User: The target is a bacterial HIT family protein: MKTFGNFDPRSIVAEDDLFTLIWDKYPVSPGHLLIVVKRPVARFQELTDNERSRLMHWMAWSTDHLYSTLQPKPDGINFGLNDGEAAGQTVGQLHFHMIPRYRGDAPDPRGGVRFVLPERARYW

The starting binder is a nanobody: EVQLQASGGGLVQAGGSLRLSCAASGSTFILYSVAWYRQSPGKERELVAKSKVEITTYADSVKGRFTISNDAAKNTVDLQMNSLKPEDTAVYYCNAGVVDYSGGGIDFYDVWGQGTQVTVSS

Structure prediction before any mutation:
């Protein structure tokens, strides 16, 4: 399984016994953050109940952190997980994306995560 | 690049107080660590206070008298200095670890501000 390997210490935002939070090395937007599970597991269903609960905690923590530390502040956040190759998973070690959004960063931000399938994303 | 501008130095009597401020400017960035250092004539630059990831460290000589803090509204890193002593006389420098997004990717670097003189008289 392809993993993240060693992190640059400067990219580590926070961590605990179950997760490491890092700045993405290839950010989609300023502040693009990954919540990476420490166990070498790939799929969401392989997470323990404790890990899933802690993931929710880190998502909430990351939201507050991004709004409080980024200059300029983001105006929104997309949350996402690529679970499986068909969903675009390329690094097998499970990681959750937090992607800050800024007013004007897209001509029309409607649809959000629906654009994982661009030809079918619009409902308007 | 992010730039730091330190201010707030001056002349103060022993026992007095002074607040230093370090203003960060740039396009799109995060300060992941912030620190104040000082340098007296003929001595090496020494750490006074550092804040990184909710951990704050102070030099023994300033513990209980100095407080490092962030002012998110002003985008500054401040050093409140109370109960000042002549031994605190030095040029004070701010330093920050930066995550910079202005180049379209992500860059990590340290940056130093210019010094601000603090003189404590008897």
């Amino acid at each position: 399984m392809k993993t993240f390997g060693n992190f640059d210490p400067r990219s580590i935002v926070a961590e605990d016994d179950l997760f490491t939070l890092i700045w993405d090395k290839y950010p989609v937007s300023p502040g693009h953050l990954l919540i990476v599970v420490k166990r070498p597991v790939a799929r969401f269903q392989e997470l323990t109940d404790n890990e899933r609960s802690r993931l929710m905690h880190w998502m909430a923590w990351s939201t507050d952190h991004l709004y409080s530390t980024l200059q300029p502040k983001p105006d929104g956040i997309n949350f996402g997980l690529n679970d499986g190759e068909a969903a675009g998973q390329t690094v097998g070690q499970l990681h959750f994306h937090m992607i800050p959004r800024y007013r004007g960063d897209a001509p029309d931000p409607r649809g959000g995560v629906r654009f994982v399938l661009p030809e079918r994303a619009r409902y308007w | 690049e992010v730039q730091l501008q330190a201010s707030g130095g001056g002349l103060v009597q022993a026992g007095g107080s002074l607040r230093l401020s370090c203003a960060a400017s740039g396009s799109t960035f995060i300060l992941y660590s912030v620190a104040w250092y000082r340098q007296s004539p003929g001595k090496e630059r020494e750490l006074v206070a550092k804040s990184k990831v909710e951990i704050t460290t102070y030099a023994d000589s300033v513990k209980g008298r100095f407080t490092i803090s962030n002012d998110a509204a002003k985008n500054t890193v401040d050093l409140q200095m109370n109960s000042l002593k002549p031994e605190d006389t030095a040029v004070y420098y701010c330093n920050a670890g930066v995550v910079d997004y202005s180049g379209g990717g992500i860059d990590f670097y340290d940056v130093w501000g210019q010094g601000t003189q603090v003189t404590v008289s008897s």

Where do they meet?

Advisor: Every structure and binding outcome here is computed, not measured. Numbering runs sequentially along each chain rather than by an antibody scheme.

In the binder's CDR1 loop, Thr28 rests against target Pro30 and Pro72, Phe29 meets target Gln71, and Ile30 lies against target Trp23, Thr69 and Leu70. In CDR3, Tyr101 covers target Pro27, Pro30 and Gly31, while Val99, Ile106 and Phe108 gather around target Trp23.

User: The first round pairs the binder mutations Val99→Leu and Gly105→Leu. Does this variant outperform the start?

Advisor: No, it is predicted to bind far worse, so the start remains the baseline, our best design so far. Originally, Val99 contacts target Trp23 and Gly105 grazes target Pro27. The variant cannot be placed reliably on the target, so no new contacts explain the loss.

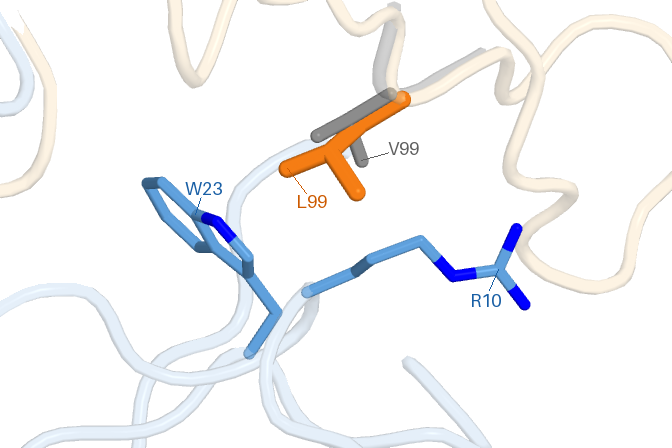
Val99→Leu beside target Arg10 and Trp23, with the old side chain gray, the new one orange and target residues blue. Throughout, dashed lines are the polar contacts of just the one model drawn; the text follows the consensus of the predictions, so the two can differ.

User: Will the target be bound less tightly after Thr28→Phe?

Advisor: No, the prediction is tighter binding, and Phe28 joins the baseline. It keeps threonine's contacts with target Pro30 and Pro72 and also reaches target Tyr102. Aromatic rings often stack well against proline, so a broad nonpolar face probably suits this patch better than a small polar group.

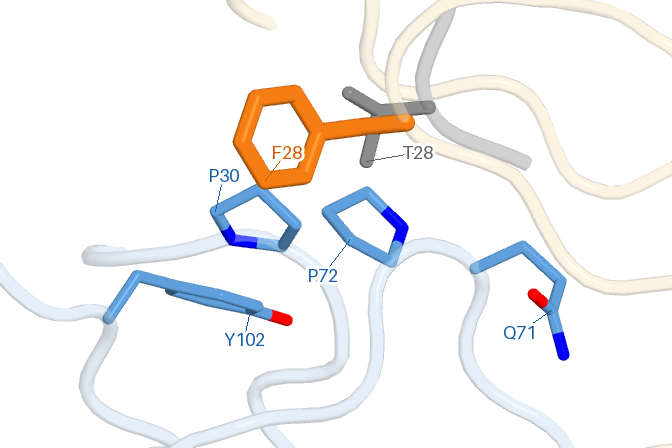
Thr28→Phe with target Pro30, Gln71, Pro72 and Tyr102.

User: Is Phe28→Met predicted to strengthen or weaken binding?

Advisor: To weaken it, so Phe28 stays. Methionine touches the same target residues, Pro30, Pro72 and Tyr102, and binder Glu54 gains a hydrogen bond to target Trp61. The contacts alone do not explain the drop, though a flexible chain may fit less snugly than a flat ring.

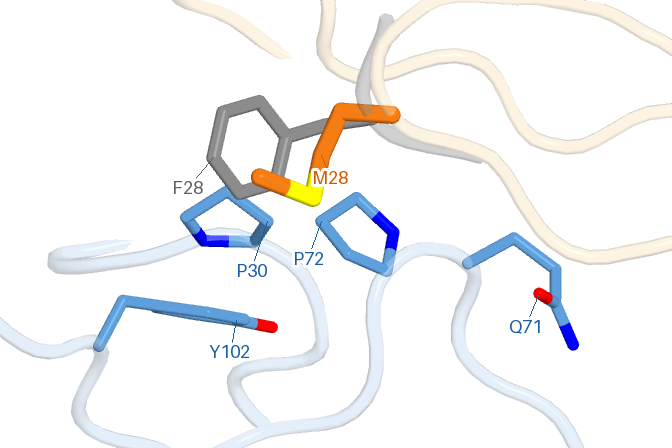
Phe28→Met with target Pro30, Gln71, Pro72 and Tyr102.

User: Does Ser27→Leu together with Phe28→Met outperform the baseline?

Advisor: No, predicted binding is far worse, and neither is kept. In the baseline, Ser27 only brushes target Gln71 and Pro72; the variant has no dependable bound arrangement. Met28 alone costs less, which suggests that Leu27 adds harm in this pairing.

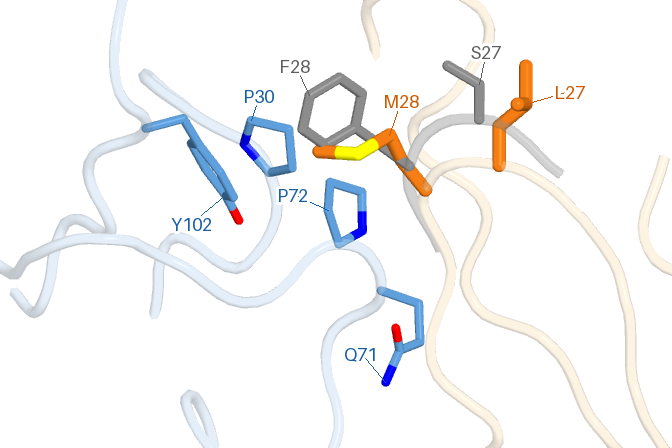
Ser27→Leu and Phe28→Met with target Pro30, Gln71, Pro72 and Tyr102.

User: Will Tyr101→Trp loosen the hold on the target?

Advisor: No, it is expected to tighten it, and Trp101 is carried forward. Tyrosine's hydrogen bond to the backbone of target Gly31 disappears, but tryptophan still covers target Pro27, Pro30 and Gly31 and extends to Trp23 and Leu70. That wider hydrophobic coverage plausibly outweighs the lost bond. Elsewhere, binder Phe28 gains a backbone hydrogen bond with target Gln71, while binder Ile106 leaves target Lys25 and Pro27.

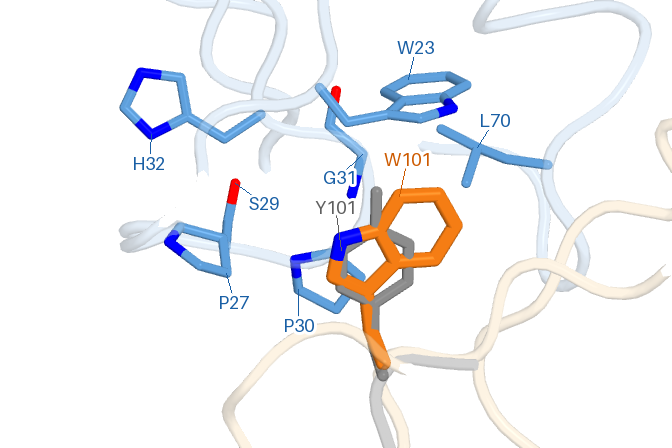
Tyr101→Trp with target residues including Trp23, Pro27, Pro30, Gly31 and Leu70.

User: Does Val99→Ile strengthen or weaken binding?

Advisor: Neither; predicted binding stays about the same, and Val99 remains. Valine only skims target Trp23 in this baseline, whereas the larger isoleucine settles against it. The extra contact apparently adds little.

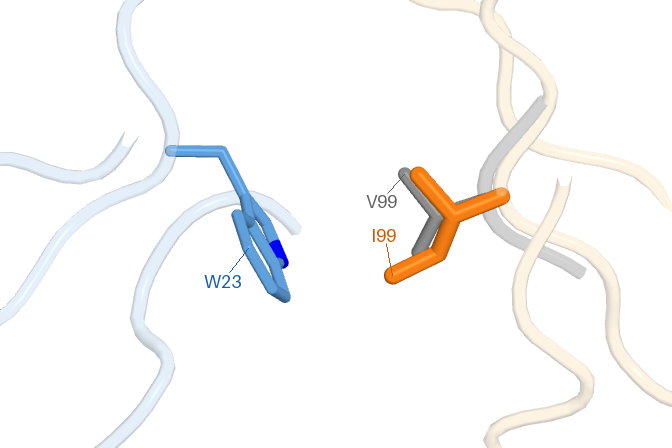
Val99→Ile beside target Trp23.

User: Does the Gly104→Arg variant beat the baseline?

Advisor: No, they are predicted to perform alike, so Gly104 stays. Glycine grazes target Pro27, and arginine finds no lasting partner, which may be why its charge matters little. The backbone bond between binder Phe28 and target Gln71 is lost without evident cost.

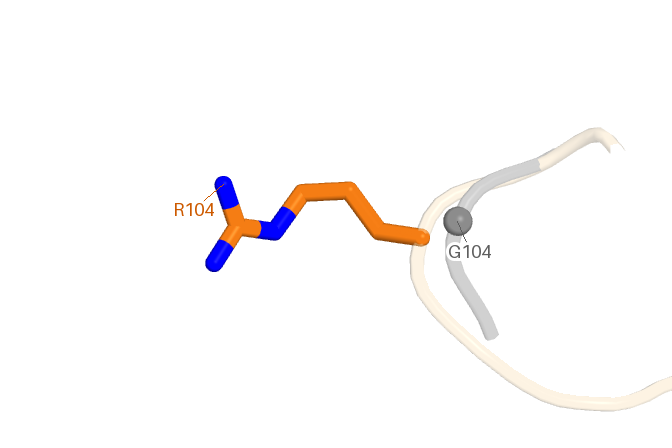
Gly104→Arg, with no target residue near enough to be drawn.

User: Will the target be held less tightly after Ile30→Pro?

Advisor: Yes, far less tightly in the prediction, so Ile30 stays. Proline retains target Trp23 and Leu70 but loses Thr69. Binder Phe29 also loses its backbone hydrogen bond with target Gln71, and binder Phe108 comes off target Trp23. New contacts, including binder Tyr32 against target Arg10, do not compensate. Proline restricts the backbone and lacks an amide hydrogen, so it may distort CDR1.

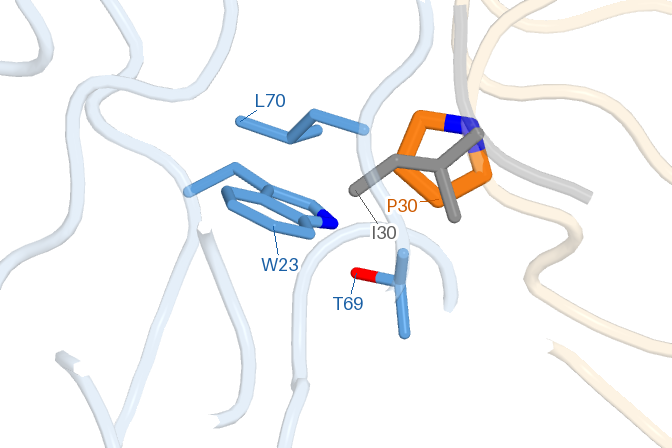
Ile30→Pro with target Trp23, Thr69 and Leu70.

User: Is Ser27→Gln expected to strengthen or weaken binding?

Advisor: Neither; modelled binding is about level, and the baseline stands. Serine has no persistent target contact here, and glutamine merely brushes target Gln71, probably too lightly to matter.

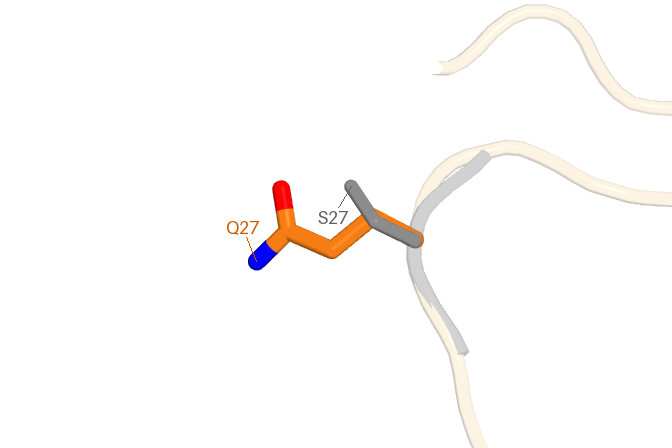
Ser27→Gln, with no target residue within drawing range.

User: Do Ile30→Leu and Val99→Ile together outperform the baseline?

Advisor: No, computed binding is similar, and neither is adopted. Leu30 keeps target Trp23, Thr69 and Leu70, as seems reasonable for a similarly sized hydrophobic residue. Ile99 again sits more fully against target Trp23, while binder Phe28 loses its backbone bond with target Gln71.

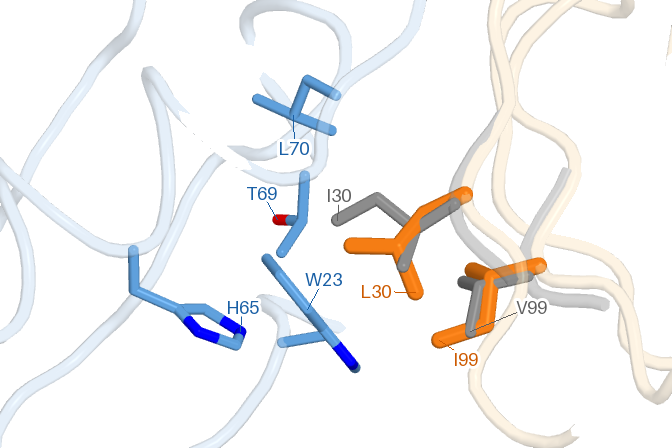
Ile30→Leu and Val99→Ile with target Trp23, His65, Thr69 and Leu70.

User: Will binding be looser after Ile106→Glu?

Advisor: Yes, it is predicted to be looser, so Ile106 stays. Isoleucine lies against target Trp23, whereas glutamate only skims target Ser11, Trp23, Asp24, Lys25 and Pro27. The mutation seems to trade a nonpolar contact for a charge with no firm partner, despite the nearby lysine.

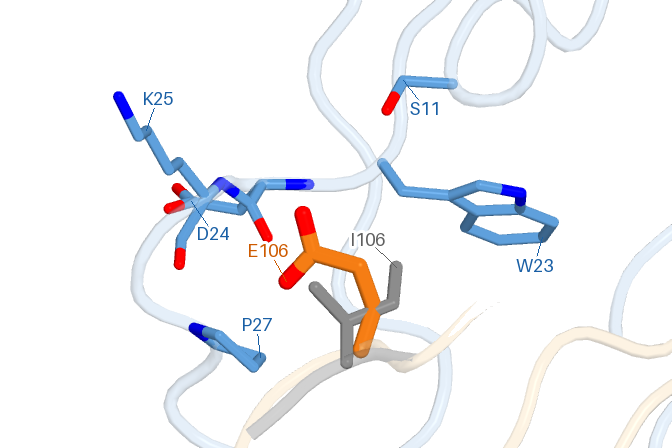
Ile106→Glu with target Ser11, Trp23, Asp24, Lys25 and Pro27.

User: Does Phe28→Asp strengthen or weaken binding?

Advisor: It is predicted to weaken it, and Phe28 is retained. Aspartate keeps target Pro30 and the backbone bond with Gln71 but loses target Pro72 and Tyr102. A short, charged side chain is probably a poor match for those rings.

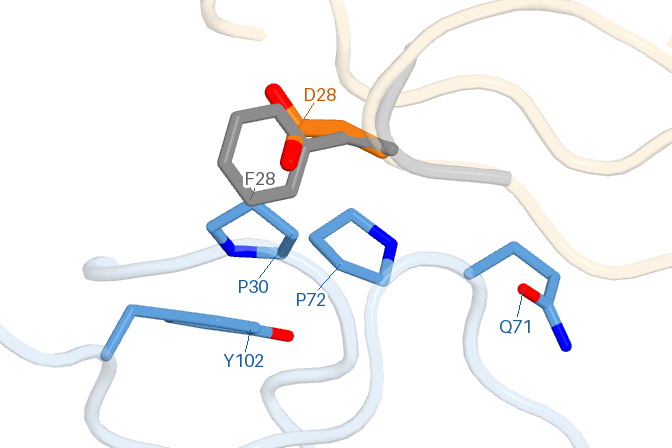
Phe28→Asp with target Pro30, Gln71, Pro72 and Tyr102.

User: Does Ile30→Lys do better than the baseline?

Advisor: No, predicted binding is much the same, so Ile30 remains. Lysine keeps target Trp23, Thr69 and Leu70 and adds His65; its hydrocarbon stem may stand in for isoleucine. Binder Ile106 regains target Lys25, while binder Phe28 loses its backbone bond with target Gln71.

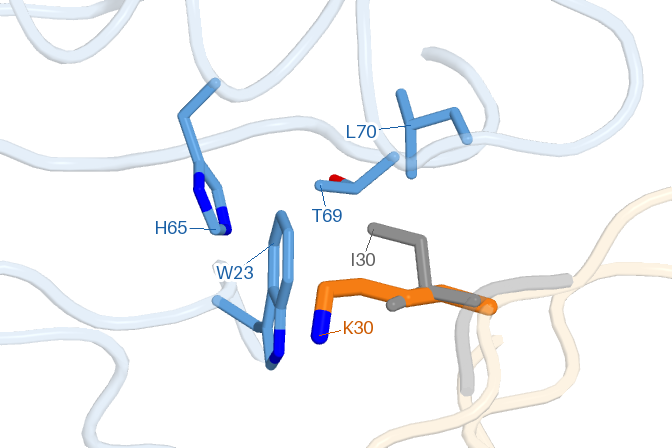
Ile30→Lys with target Trp23, His65, Thr69 and Leu70.

User: Will the target be bound less tightly with Ile30→Val and Trp101→Asn?

Advisor: Yes, far less tightly by prediction, and both are dropped. In the baseline, both positions touch target Trp23 and Leu70, but the variant yields no trustworthy complex. Shrinking both may strip too much nonpolar surface, although this round cannot separate their effects.

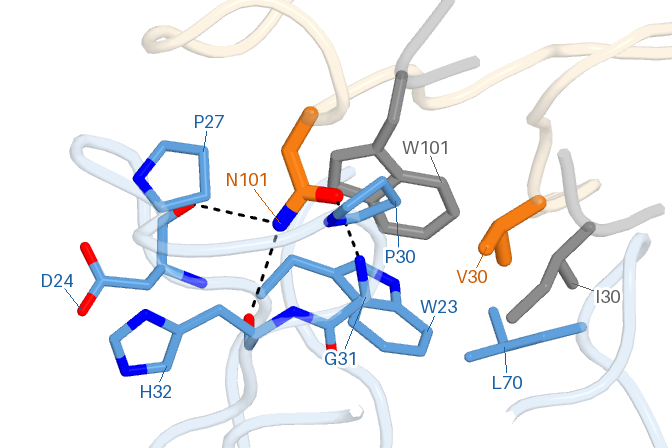
Ile30→Val and Trp101→Asn with target residues including Trp23, Pro27, Pro30 and Leu70.

User: Are Gly105→Lys and Phe108→Leu together predicted to strengthen or weaken binding?

Advisor: To weaken it, so the baseline holds. Lys105, like glycine, only grazes target Pro27. Phe108 spans target Arg10, Ser11 and Trp23, whereas Leu108 keeps just Arg10, adding a hydrogen bond to it through its backbone. Losing the ring is a plausible cause, but lysine could contribute.

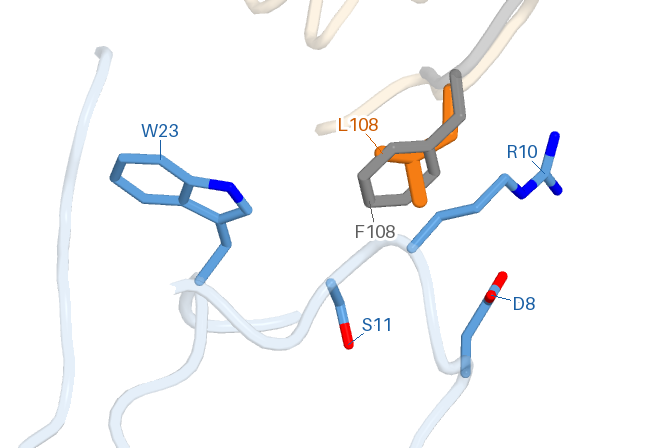
Phe108→Leu with target Asp8, Arg10, Ser11 and Trp23.

User: Does Phe29→Tyr combined with Tyr32→Pro outperform the baseline?

Advisor: Yes, it is predicted to bind better, and both mutations enter the baseline. Tyr29 keeps phenylalanine's packing and backbone hydrogen bond with target Gln71, and binder position 32 has no stable target contact before or after. The contacts therefore do not explain the gain. Proline might steady the loop, but neither mutation can be credited alone.

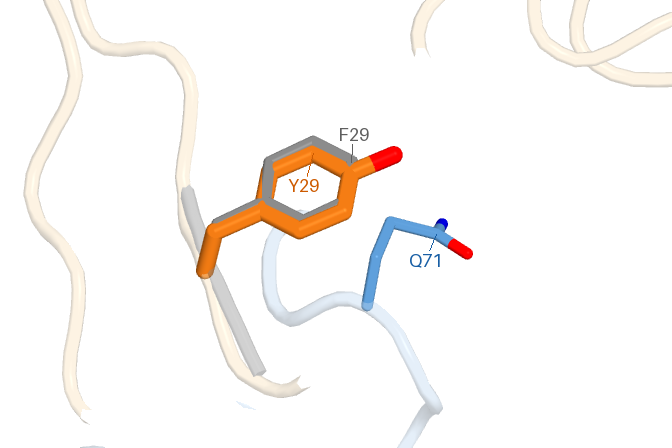
Phe29→Tyr beside target Gln71.

User: Will Ser27→Phe with Tyr29→Asp loosen binding?

Advisor: Yes, modelled binding is far looser, and neither is kept. Phe27 loses serine's light touch on target Gln71, while Asp29 keeps the backbone bond with that residue but no longer lies against it. Between them, binder Phe28 loses target Pro30, Pro72 and its own bond with Gln71, suggesting that the pair displaces this stretch of CDR1.

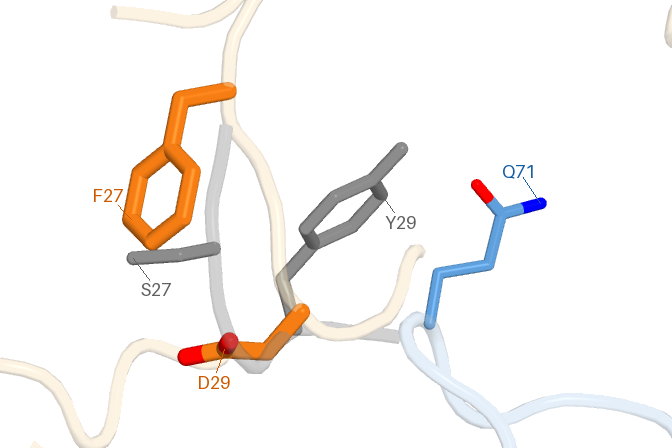
Ser27→Phe and Tyr29→Asp beside target Gln71.

User: Do Ile30→Leu and Phe108→Leu together strengthen or weaken binding?

Advisor: They are predicted to weaken it, leaving the baseline unchanged. Leu30 preserves isoleucine's contacts, while Leu108 keeps target Arg10 and Ser11 but loses Trp23. Binder Phe28 also loses its backbone bond with target Gln71. Both that loss and Leu30 appear in an earlier neutral round, so suspicion falls on Leu108, though it is never tested alone.

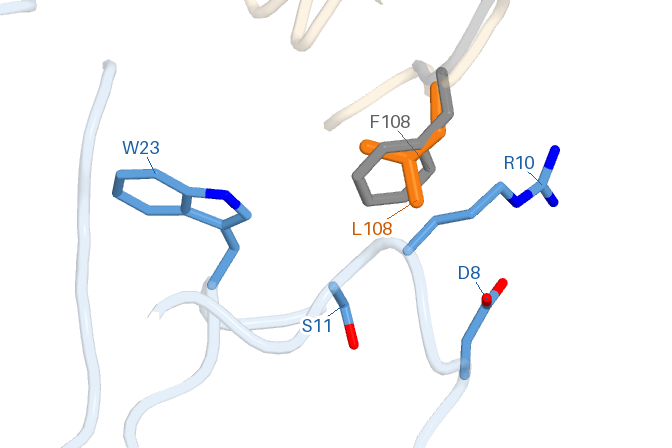
Phe108→Leu with target Asp8, Arg10, Ser11 and Trp23.

User: Which design comes out best overall?

Advisor: The one carrying Thr28→Phe, Phe29→Tyr, Tyr32→Pro and Tyr101→Trp. It is predicted to bind far better than the start, with a confidently modelled interface.

Its sequence is: EVQLQASGGGLVQAGGSLRLSCAASGSFYILPSVAWYRQSPGKERELVAKSKVEITTYADSVKGRFTISNDAAKNTVDLQMNSLKPEDTAVYYCNAGVVDWSGGGIDFYDVWGQGTQVTVSS

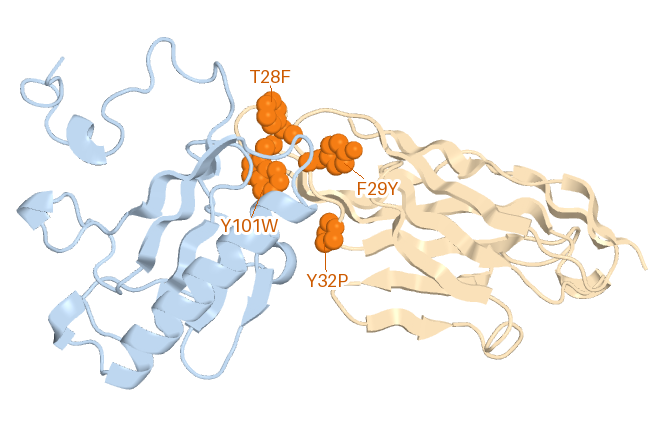
The final complex, with the target pale blue, the binder pale orange and side chains that differ from the start as orange spheres.

User: What does this target want from a binder?

Advisor: The predictions favor broad nonpolar contact around target Trp23 and the site's prolines. In CDR3, that means tryptophan at 101 bridging both, hydrophobic isoleucine at 106 against target Trp23, and probably an aromatic ring at 108 spanning target Arg10, Ser11 and Trp23.

In CDR1, they favor phenylalanine at 28 against target Pro30, Pro72 and Tyr102, plus Tyr29, adopted together with Pro32, lying along target Gln71 with a backbone hydrogen bond. Binder position 30 appears to need enough hydrocarbon to reach target Trp23, Thr69 and Leu70, which isoleucine, leucine and lysine all supply.

They disfavor proline at binder position 30, methionine or aspartate at 28, and glutamate at 106. Paired mutations also warn against shrinking 30 and 101 together, placing leucines at both 99 and 105, or putting a bulky hydrophobic residue at 27 while removing a nearby aromatic ring.